Mutations at the interface between a nanobody and the ribonuclease VapC

The starting design is a 116-residue nanobody that sets all three CDR loops against a largely helical face of the bacterial ribonuclease VapC. All structures and effects on binding described here are computed predictions, not laboratory measurements.

Target: MNIILLDTNIVSFLYKGDSRAKQYASYLQGQRLAISFMTVAELYQWAAVRRWGAGRKKQLEESLKANYIILAFNIELCQIWREIRAVRRARGKPISPQDAWIAATALQYKLPLVTHNPADFEDIQNLEVITAVS

Starting nanobody: QLQLVESGGGLVQAGGSMRLSCAASGSISPYVMGWHRQAPGKQRELVAAIGILGTNYDDSVKGRFTISRDNTKNTVYLQMNSLKVEDTAVYYCARSLVFYSKPDYWGQGTQVTVSS

This is the structural model for those sequences.
Amino acid sequence: MNIILLDTNIVSFLYKGDSRAKQYASYLQGQRLAISFMTVAELYQWAAVRRWGAGRKKQLEESLKANYIILAFNIELCQIWREIRAVRRARGKPISPQDAWIAATALQYKLPLVTHNPADFEDIQNLEVITAVS
Amino acid sequence: QLQLVESGGGLVQAGGSMRLSCAASGSISPYVMGWHRQAPGKQRELVAAIGILGTNYDDSVKGRFTISRDNTKNTVYLQMNSLKVEDTAVYYCARSLVFYSKPDYWGQGTQVTVSS
């Protein structure tokens, strides 16, 4: 049983029951699922935009704690984050801060990253990307 | 260890309705709960599932079946309307961590028989 890191879009598909999640079922089977602190933040941002009440937000919190290893930030992660963004900016292909945190988490913990948007993570040295997108 | 107990099955005439219940021995709130069925000689198949954000239905039951949950009672329901003979099966309650993941807990099943 290995650990894999899920991008925010994959987690969203799994909670919504989006049919695109079916394409990832075989990749997820038998694995321990991890998410970045940034994915947690993005899911709470999504809940805030949708104006969720306290009960539904608590349900999300319980589900995240039950279903995922949540990987926190640290000072070393901040250095990896800066390096990713600097390299991508120098190549004229800037990466969003949110995606850079997710990529940095995958690199720090040496985890493959599962995403439905592999183009967002191209040109990141040593990052293993798993995707159902061709 | 979570236990799931189905009830509400039995014999019903085609065109009729039936409601299945699944009582859980622990919290279901953070999980995806599902109803699966196994007809004689067939593989077990997902019928309906309910998560924290949405529901999924097999195409063969859309518009006829409704899954719901009461998290305070740790109970999942399947309302089955406009029943057909081909709905005859053993119906199982199951828990999954997320949609499309393999269930980690199963009930023992309840028989639903639809007579013509």

Numbering is sequential along each chain, not by an antibody scheme. In CDR1, the backbones of Ser29 and Pro30 hydrogen bond to target Gln59 and Ser63, and Tyr31 rests on target Ala66. In CDR2, Ile52 and Leu53 gather around target Tyr15, while Asn56 bonds to the backbone of target Gly17. CDR3 meets target Asn67 through the backbone of Leu97, then lays Val98, Phe99 and Tyr100 along the target stretch from Leu14 to Lys22. Each mutant is made from, and compared with, the best design so far, the incumbent.

The first mutant, F99L, is predicted to destabilize the complex greatly. Phe99 covers target Leu14, Tyr15, Lys16 and Gly17, with a main-chain hydrogen bond to Leu14, whereas the mutant has no reliable pose. Leucine is still hydrophobic, but probably cannot cover this stretch as a flat ring does.

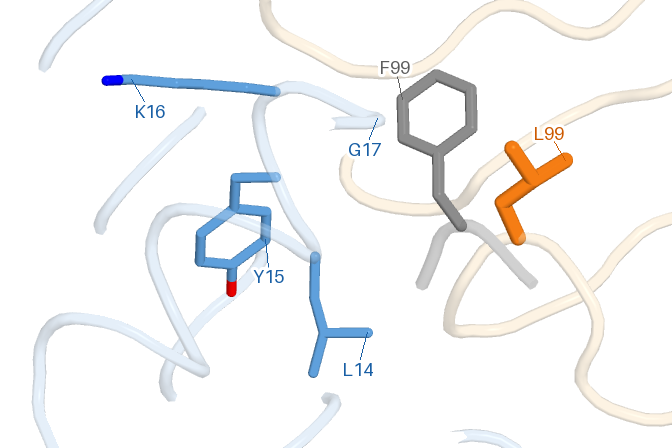
F99L laid onto the earlier pose, with the old side chain gray, the new one orange and target Leu14 to Gly17 blue. These views use one predicted model apiece and draw its polar contacts as dashes; the discussion ignores those that don't recur across predictions.

I52V/Y100R gives a large predicted loss. In the incumbent, Ile52 touches target Tyr15, Gln59 and Leu60, and Tyr100 bonds to the target's Gly17 backbone while lying against Ala21 and Lys22. The mutant cannot be placed with confidence, and either mutation could be responsible.

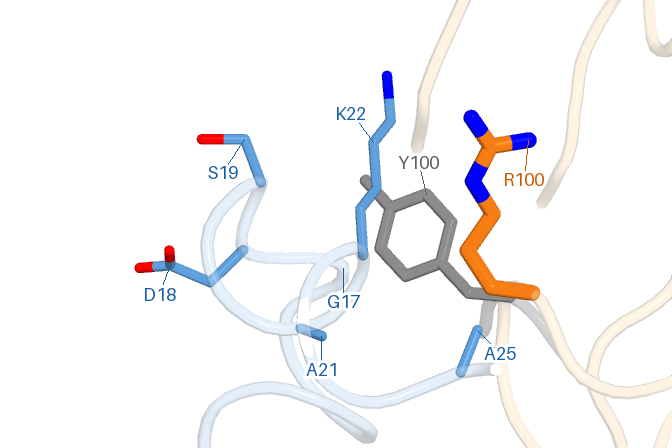
Y100R laid onto the earlier pose, near target Gly17, Ala21 and Lys22.

L97K is predicted to strengthen binding and becomes the incumbent. Where leucine offers a backbone hydrogen bond to target Asn67, lysine lies against that residue, and binder Tyr100 picks up target Asp18. A long side chain with a polar tip may suit the neighbouring amide better.

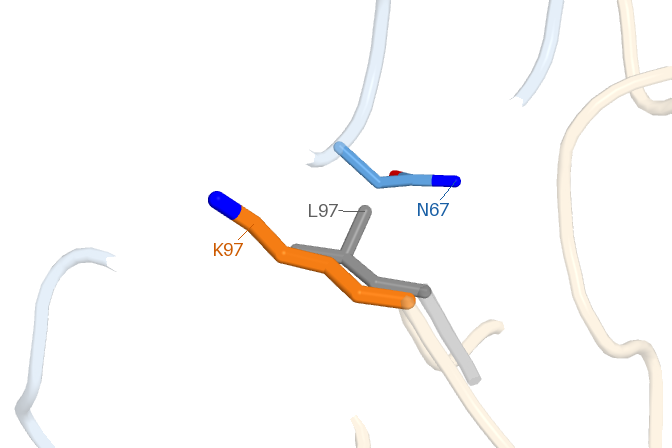
L97K beside target Asn67.

With P30T/K97N, the modelled interaction gets weaker. The incumbent's Pro30 sits against target Glu62, Ser63 and Ala66, its backbone bonded to Ser63 and Asn67, and binder Lys97 also touches Asn67. Both mutations thus disturb one patch, but the pose is too uncertain to show what gives way.

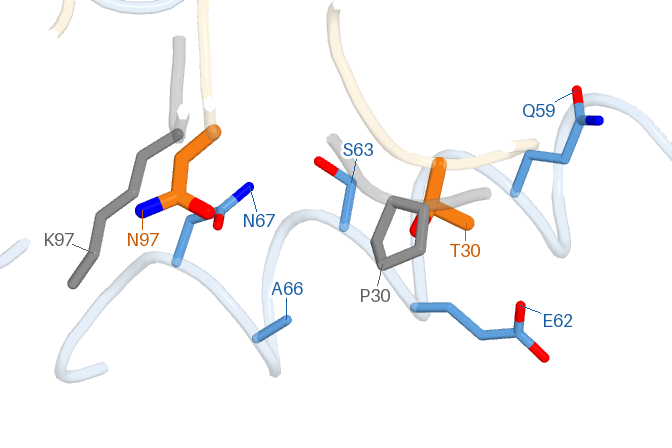
P30T/K97N with target Glu62, Ser63, Ala66 and Asn67.

For Y31E/V98I, the predicted effect is strongly negative. Tyr31 and Val98 touch target Ala66 and Leu14 respectively, and no dependable arrangement emerges once they are replaced. Putting a charge beside alanine or extra bulk beside leucine could each be costly.

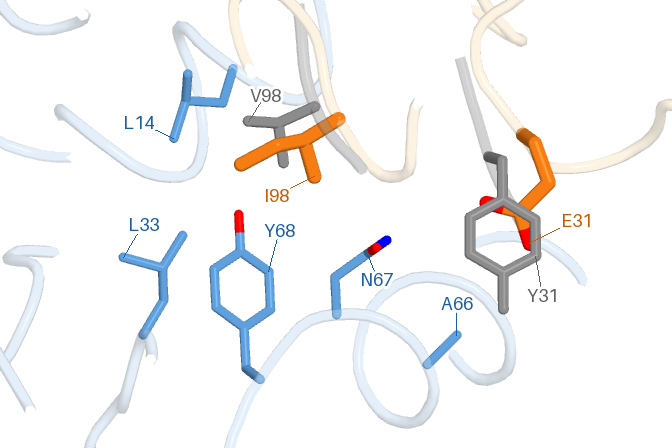
Y31E/V98I among target Leu14, Leu33, Ala66, Asn67 and Tyr68.

Y31L on its own is predicted to weaken binding sharply. Its new contacts cannot be read reliably, but a nonpolar side chain does not seem sufficient opposite target Ala66. The breadth of the tyrosine ring probably matters.

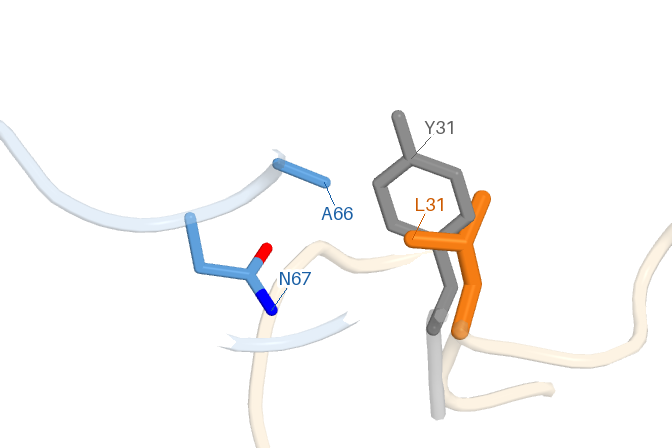
Y31L next to target Ala66 and Asn67.

K97D brings a large predicted loss. The lysine that leans on target Asn67 becomes a short acid, and the pose is left unresolved. Since leucine is workable here and the asparagine-containing mutant fares poorly, length may count as well as charge.

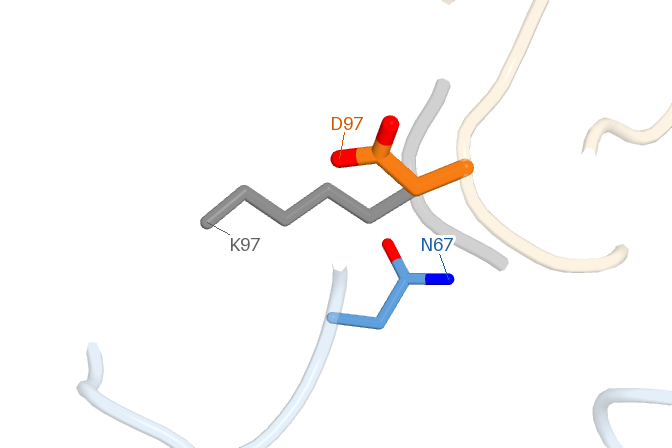
K97D alongside target Asn67.

S29H/N56S is predicted to destabilize the complex. Binder Ser29 uses its backbone to bond to target Gln59, while binder Asn56 reaches the backbone of target Gly17. Serine may fall short of that bond, or histidine may crowd the helix; no trustworthy pose separates these ideas.

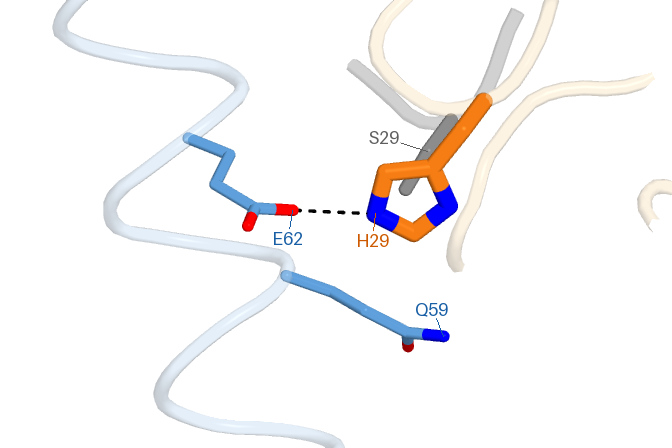
S29H near target Gln59 and Glu62.

Y100R, now alone, makes the modelled interaction much weaker. Tyr100 combines its hydrogen bond to target Gly17 with contact across Asp18, Ala21 and Lys22, and the mutant finds no convincing placement. Arginine lacks the ring and may be repelled by target Lys22. This mutation could suffice to explain the earlier I52V/Y100R result.

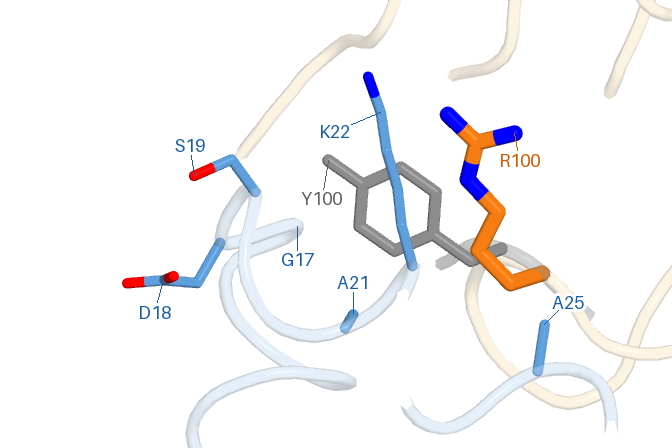
Y100R with target Gly17, Asp18, Ala21 and Lys22.

The predicted effect of P30H/V98W is negative. Compact residues, Pro30 by target Ser63 and Val98 on target Leu14, give way to larger aromatic ones. Crowding at either site is plausible, although the mutant's geometry is too uncertain to confirm it.

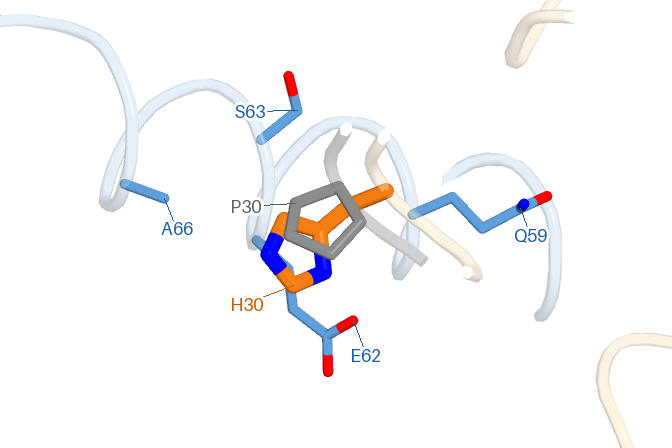
P30H facing target Gln59, Glu62, Ser63 and Ala66.

S101L yields a large predicted gain and joins L97K in the incumbent. Serine has no consistent contact with the target, whereas leucine reaches target Leu28, and the backbone of binder Lys102 gains a hydrogen bond to target Gln29. Burying leucine against leucine probably extends the hydrophobic interface and settles this end of CDR3.

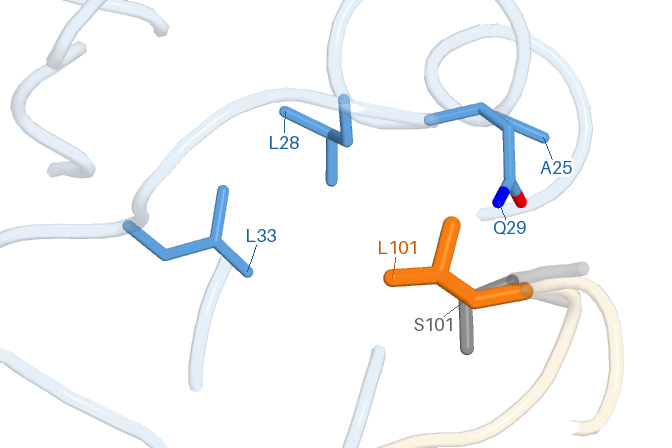
S101L among target Ala25, Leu28, Gln29 and Leu33.

I52L leaves predicted binding essentially unchanged and is not kept. Leucine touches target Tyr15, Gln59 and Leu60 just as its isomer does. Binder Leu53 adds a main-chain bond to target Tyr15 and binder Leu101 reaches target Gln29, with no evident net benefit.

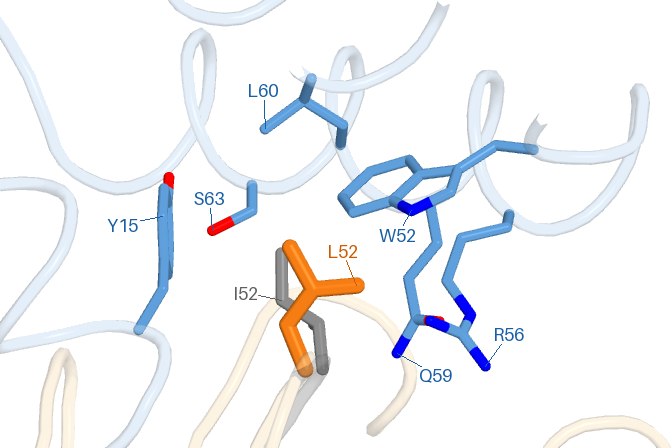
I52L near target Tyr15, Gln59 and Leu60.

K102E is predicted to be about neutral, so lysine stays. Glutamate keeps both the backbone hydrogen bond and the close contact with target Gln29. Tolerance of a charge reversal suggests that this position works mainly through its backbone.

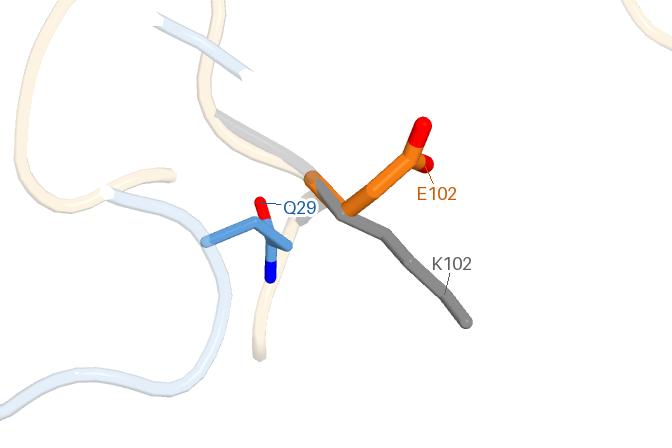
K102E beside target Gln29.

K102Y is predicted to weaken binding greatly. Tyrosine touches target Ala25 and Gln29, but the backbone bond to Gln29 disappears, and binder Phe99 loses target Tyr15, Lys16 and Gly17. The ring seems to shift CDR3, at a cost that new contacts from binder Leu53 and Val98 do not repay.

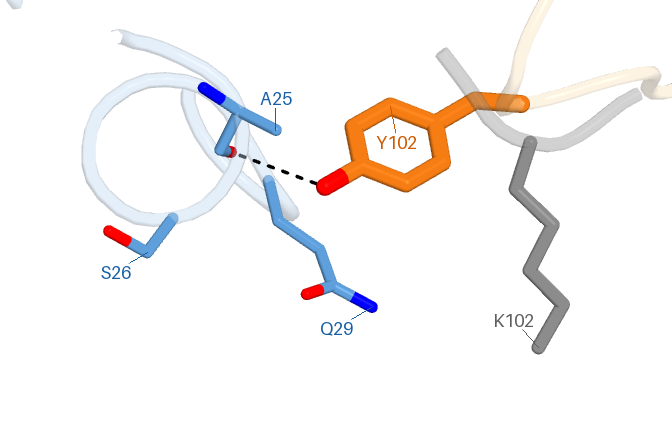
K102Y with target Ala25, Ser26 and Gln29.

P30T by itself gives a predicted loss. Threonine holds on to target Glu62 and Ser63 but drops the backbone bond to Asn67, and binder Tyr31 comes away from target Ala66 and Asn67. Proline's rigidity may position CDR1 and its tyrosine, which would also fit the earlier double mutants involving this site.

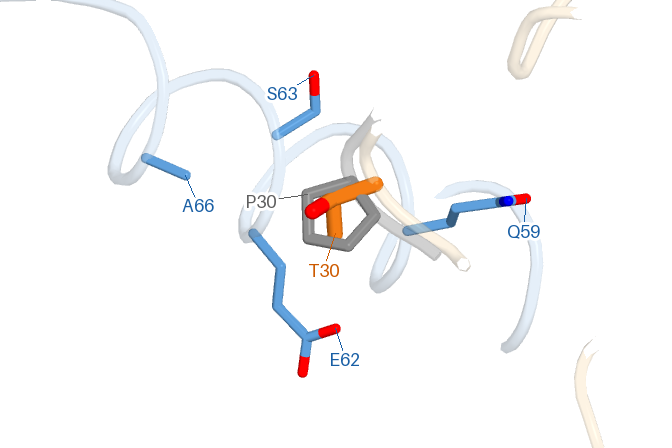
P30T against target Gln59, Glu62, Ser63 and Ala66.

With I52P/L53D, the modelled interaction gets stronger, and both mutations pass into the incumbent. Pro52 retains target Tyr15 and Gln59 but releases Leu60. Asp53 stays on target Tyr15 and exchanges contacts with target Lys16 and Trp52 for a salt bridge to target Arg56. Elsewhere, binder Leu101 gains target Ala25, while binder Pro30 no longer nestles against target Glu62 and Ser63. The charge pair is an attractive explanation, but proline may also stiffen CDR2, and neither mutation is tested alone.

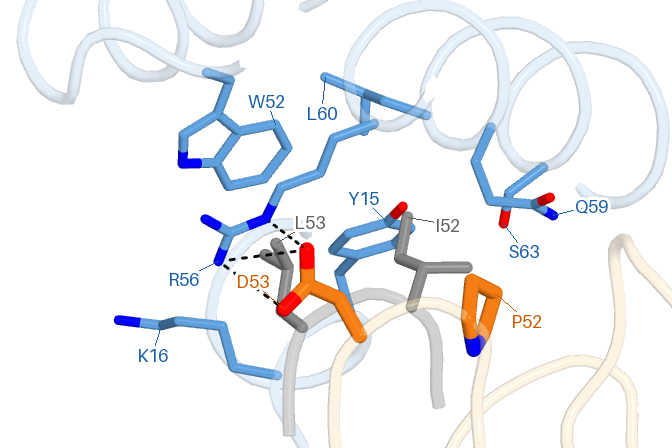
I52P/L53D amid target Tyr15, Lys16, Trp52, Arg56 and Gln59.

P52S/F99I is predicted to destabilize the complex severely and is set aside. Ser52 adds a hydrogen bond to target Gln59, but Ile99 keeps only target Leu14 and Gly17, leaving Tyr15 and Lys16. The bonds from binder Tyr100 to target Gly17 and from binder Pro30 to target Ser63 also go. Losing the ring echoes F99L, though removing the proline may contribute.

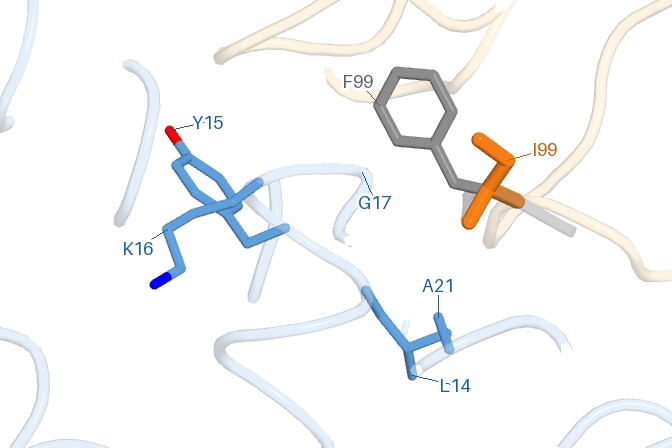
F99I with target Leu14, Tyr15, Lys16, Gly17 and Ala21.

The best design overall carries I52P/L53D/L97K/S101L. Its interface is modelled with confidence, and it is predicted to bind much more strongly than the start.

Final nanobody: QLQLVESGGGLVQAGGSMRLSCAASGSISPYVMGWHRQAPGKQRELVAAIGPDGTNYDDSVKGRFTISRDNTKNTVYLQMNSLKVEDTAVYYCARSKVFYLKPDYWGQGTQVTVSS

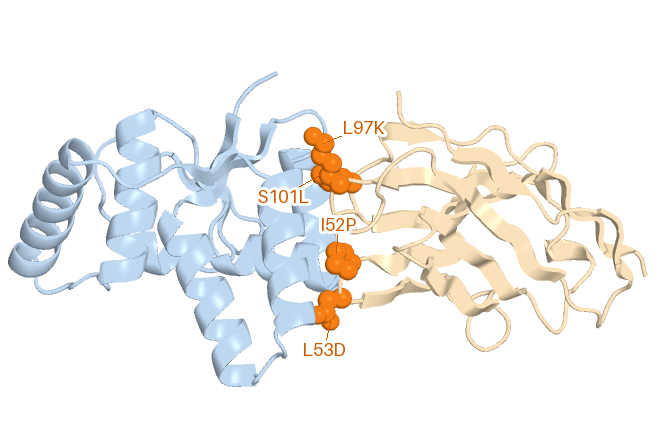
The whole final complex, with the target pale blue, the binder pale orange and side chains that differ from the start as orange spheres.

Against this target, the predictions favor an aromatic core in CDR3: phenylalanine at binder position 99 to cover target Leu14 to Gly17, and tyrosine at 100 to bond to the target's Gly17 backbone. Around that core they favor leucine at 101 against target Leu28 and a long lysine at 97 beside target Asn67, with valine retained at 98. Position 102 accepts lysine or glutamate, both of which preserve the backbone bond to target Gln29. In CDR1 they favor Pro30 and Tyr31 by target Ala66 and Asn67, and in CDR2 the pairing of Pro52 with Asp53, which holds target Tyr15 and offers an acid to target Arg56.

The changes to avoid, by these predictions, are removing the rings at binder positions 31, 99 or 100, replacing the proline at 30, and placing aspartate at 97 or tyrosine at 102. Mutations at binder positions 29, 56 and 98 appear only in unfavorable pairs, so the case for leaving each of those alone is less certain.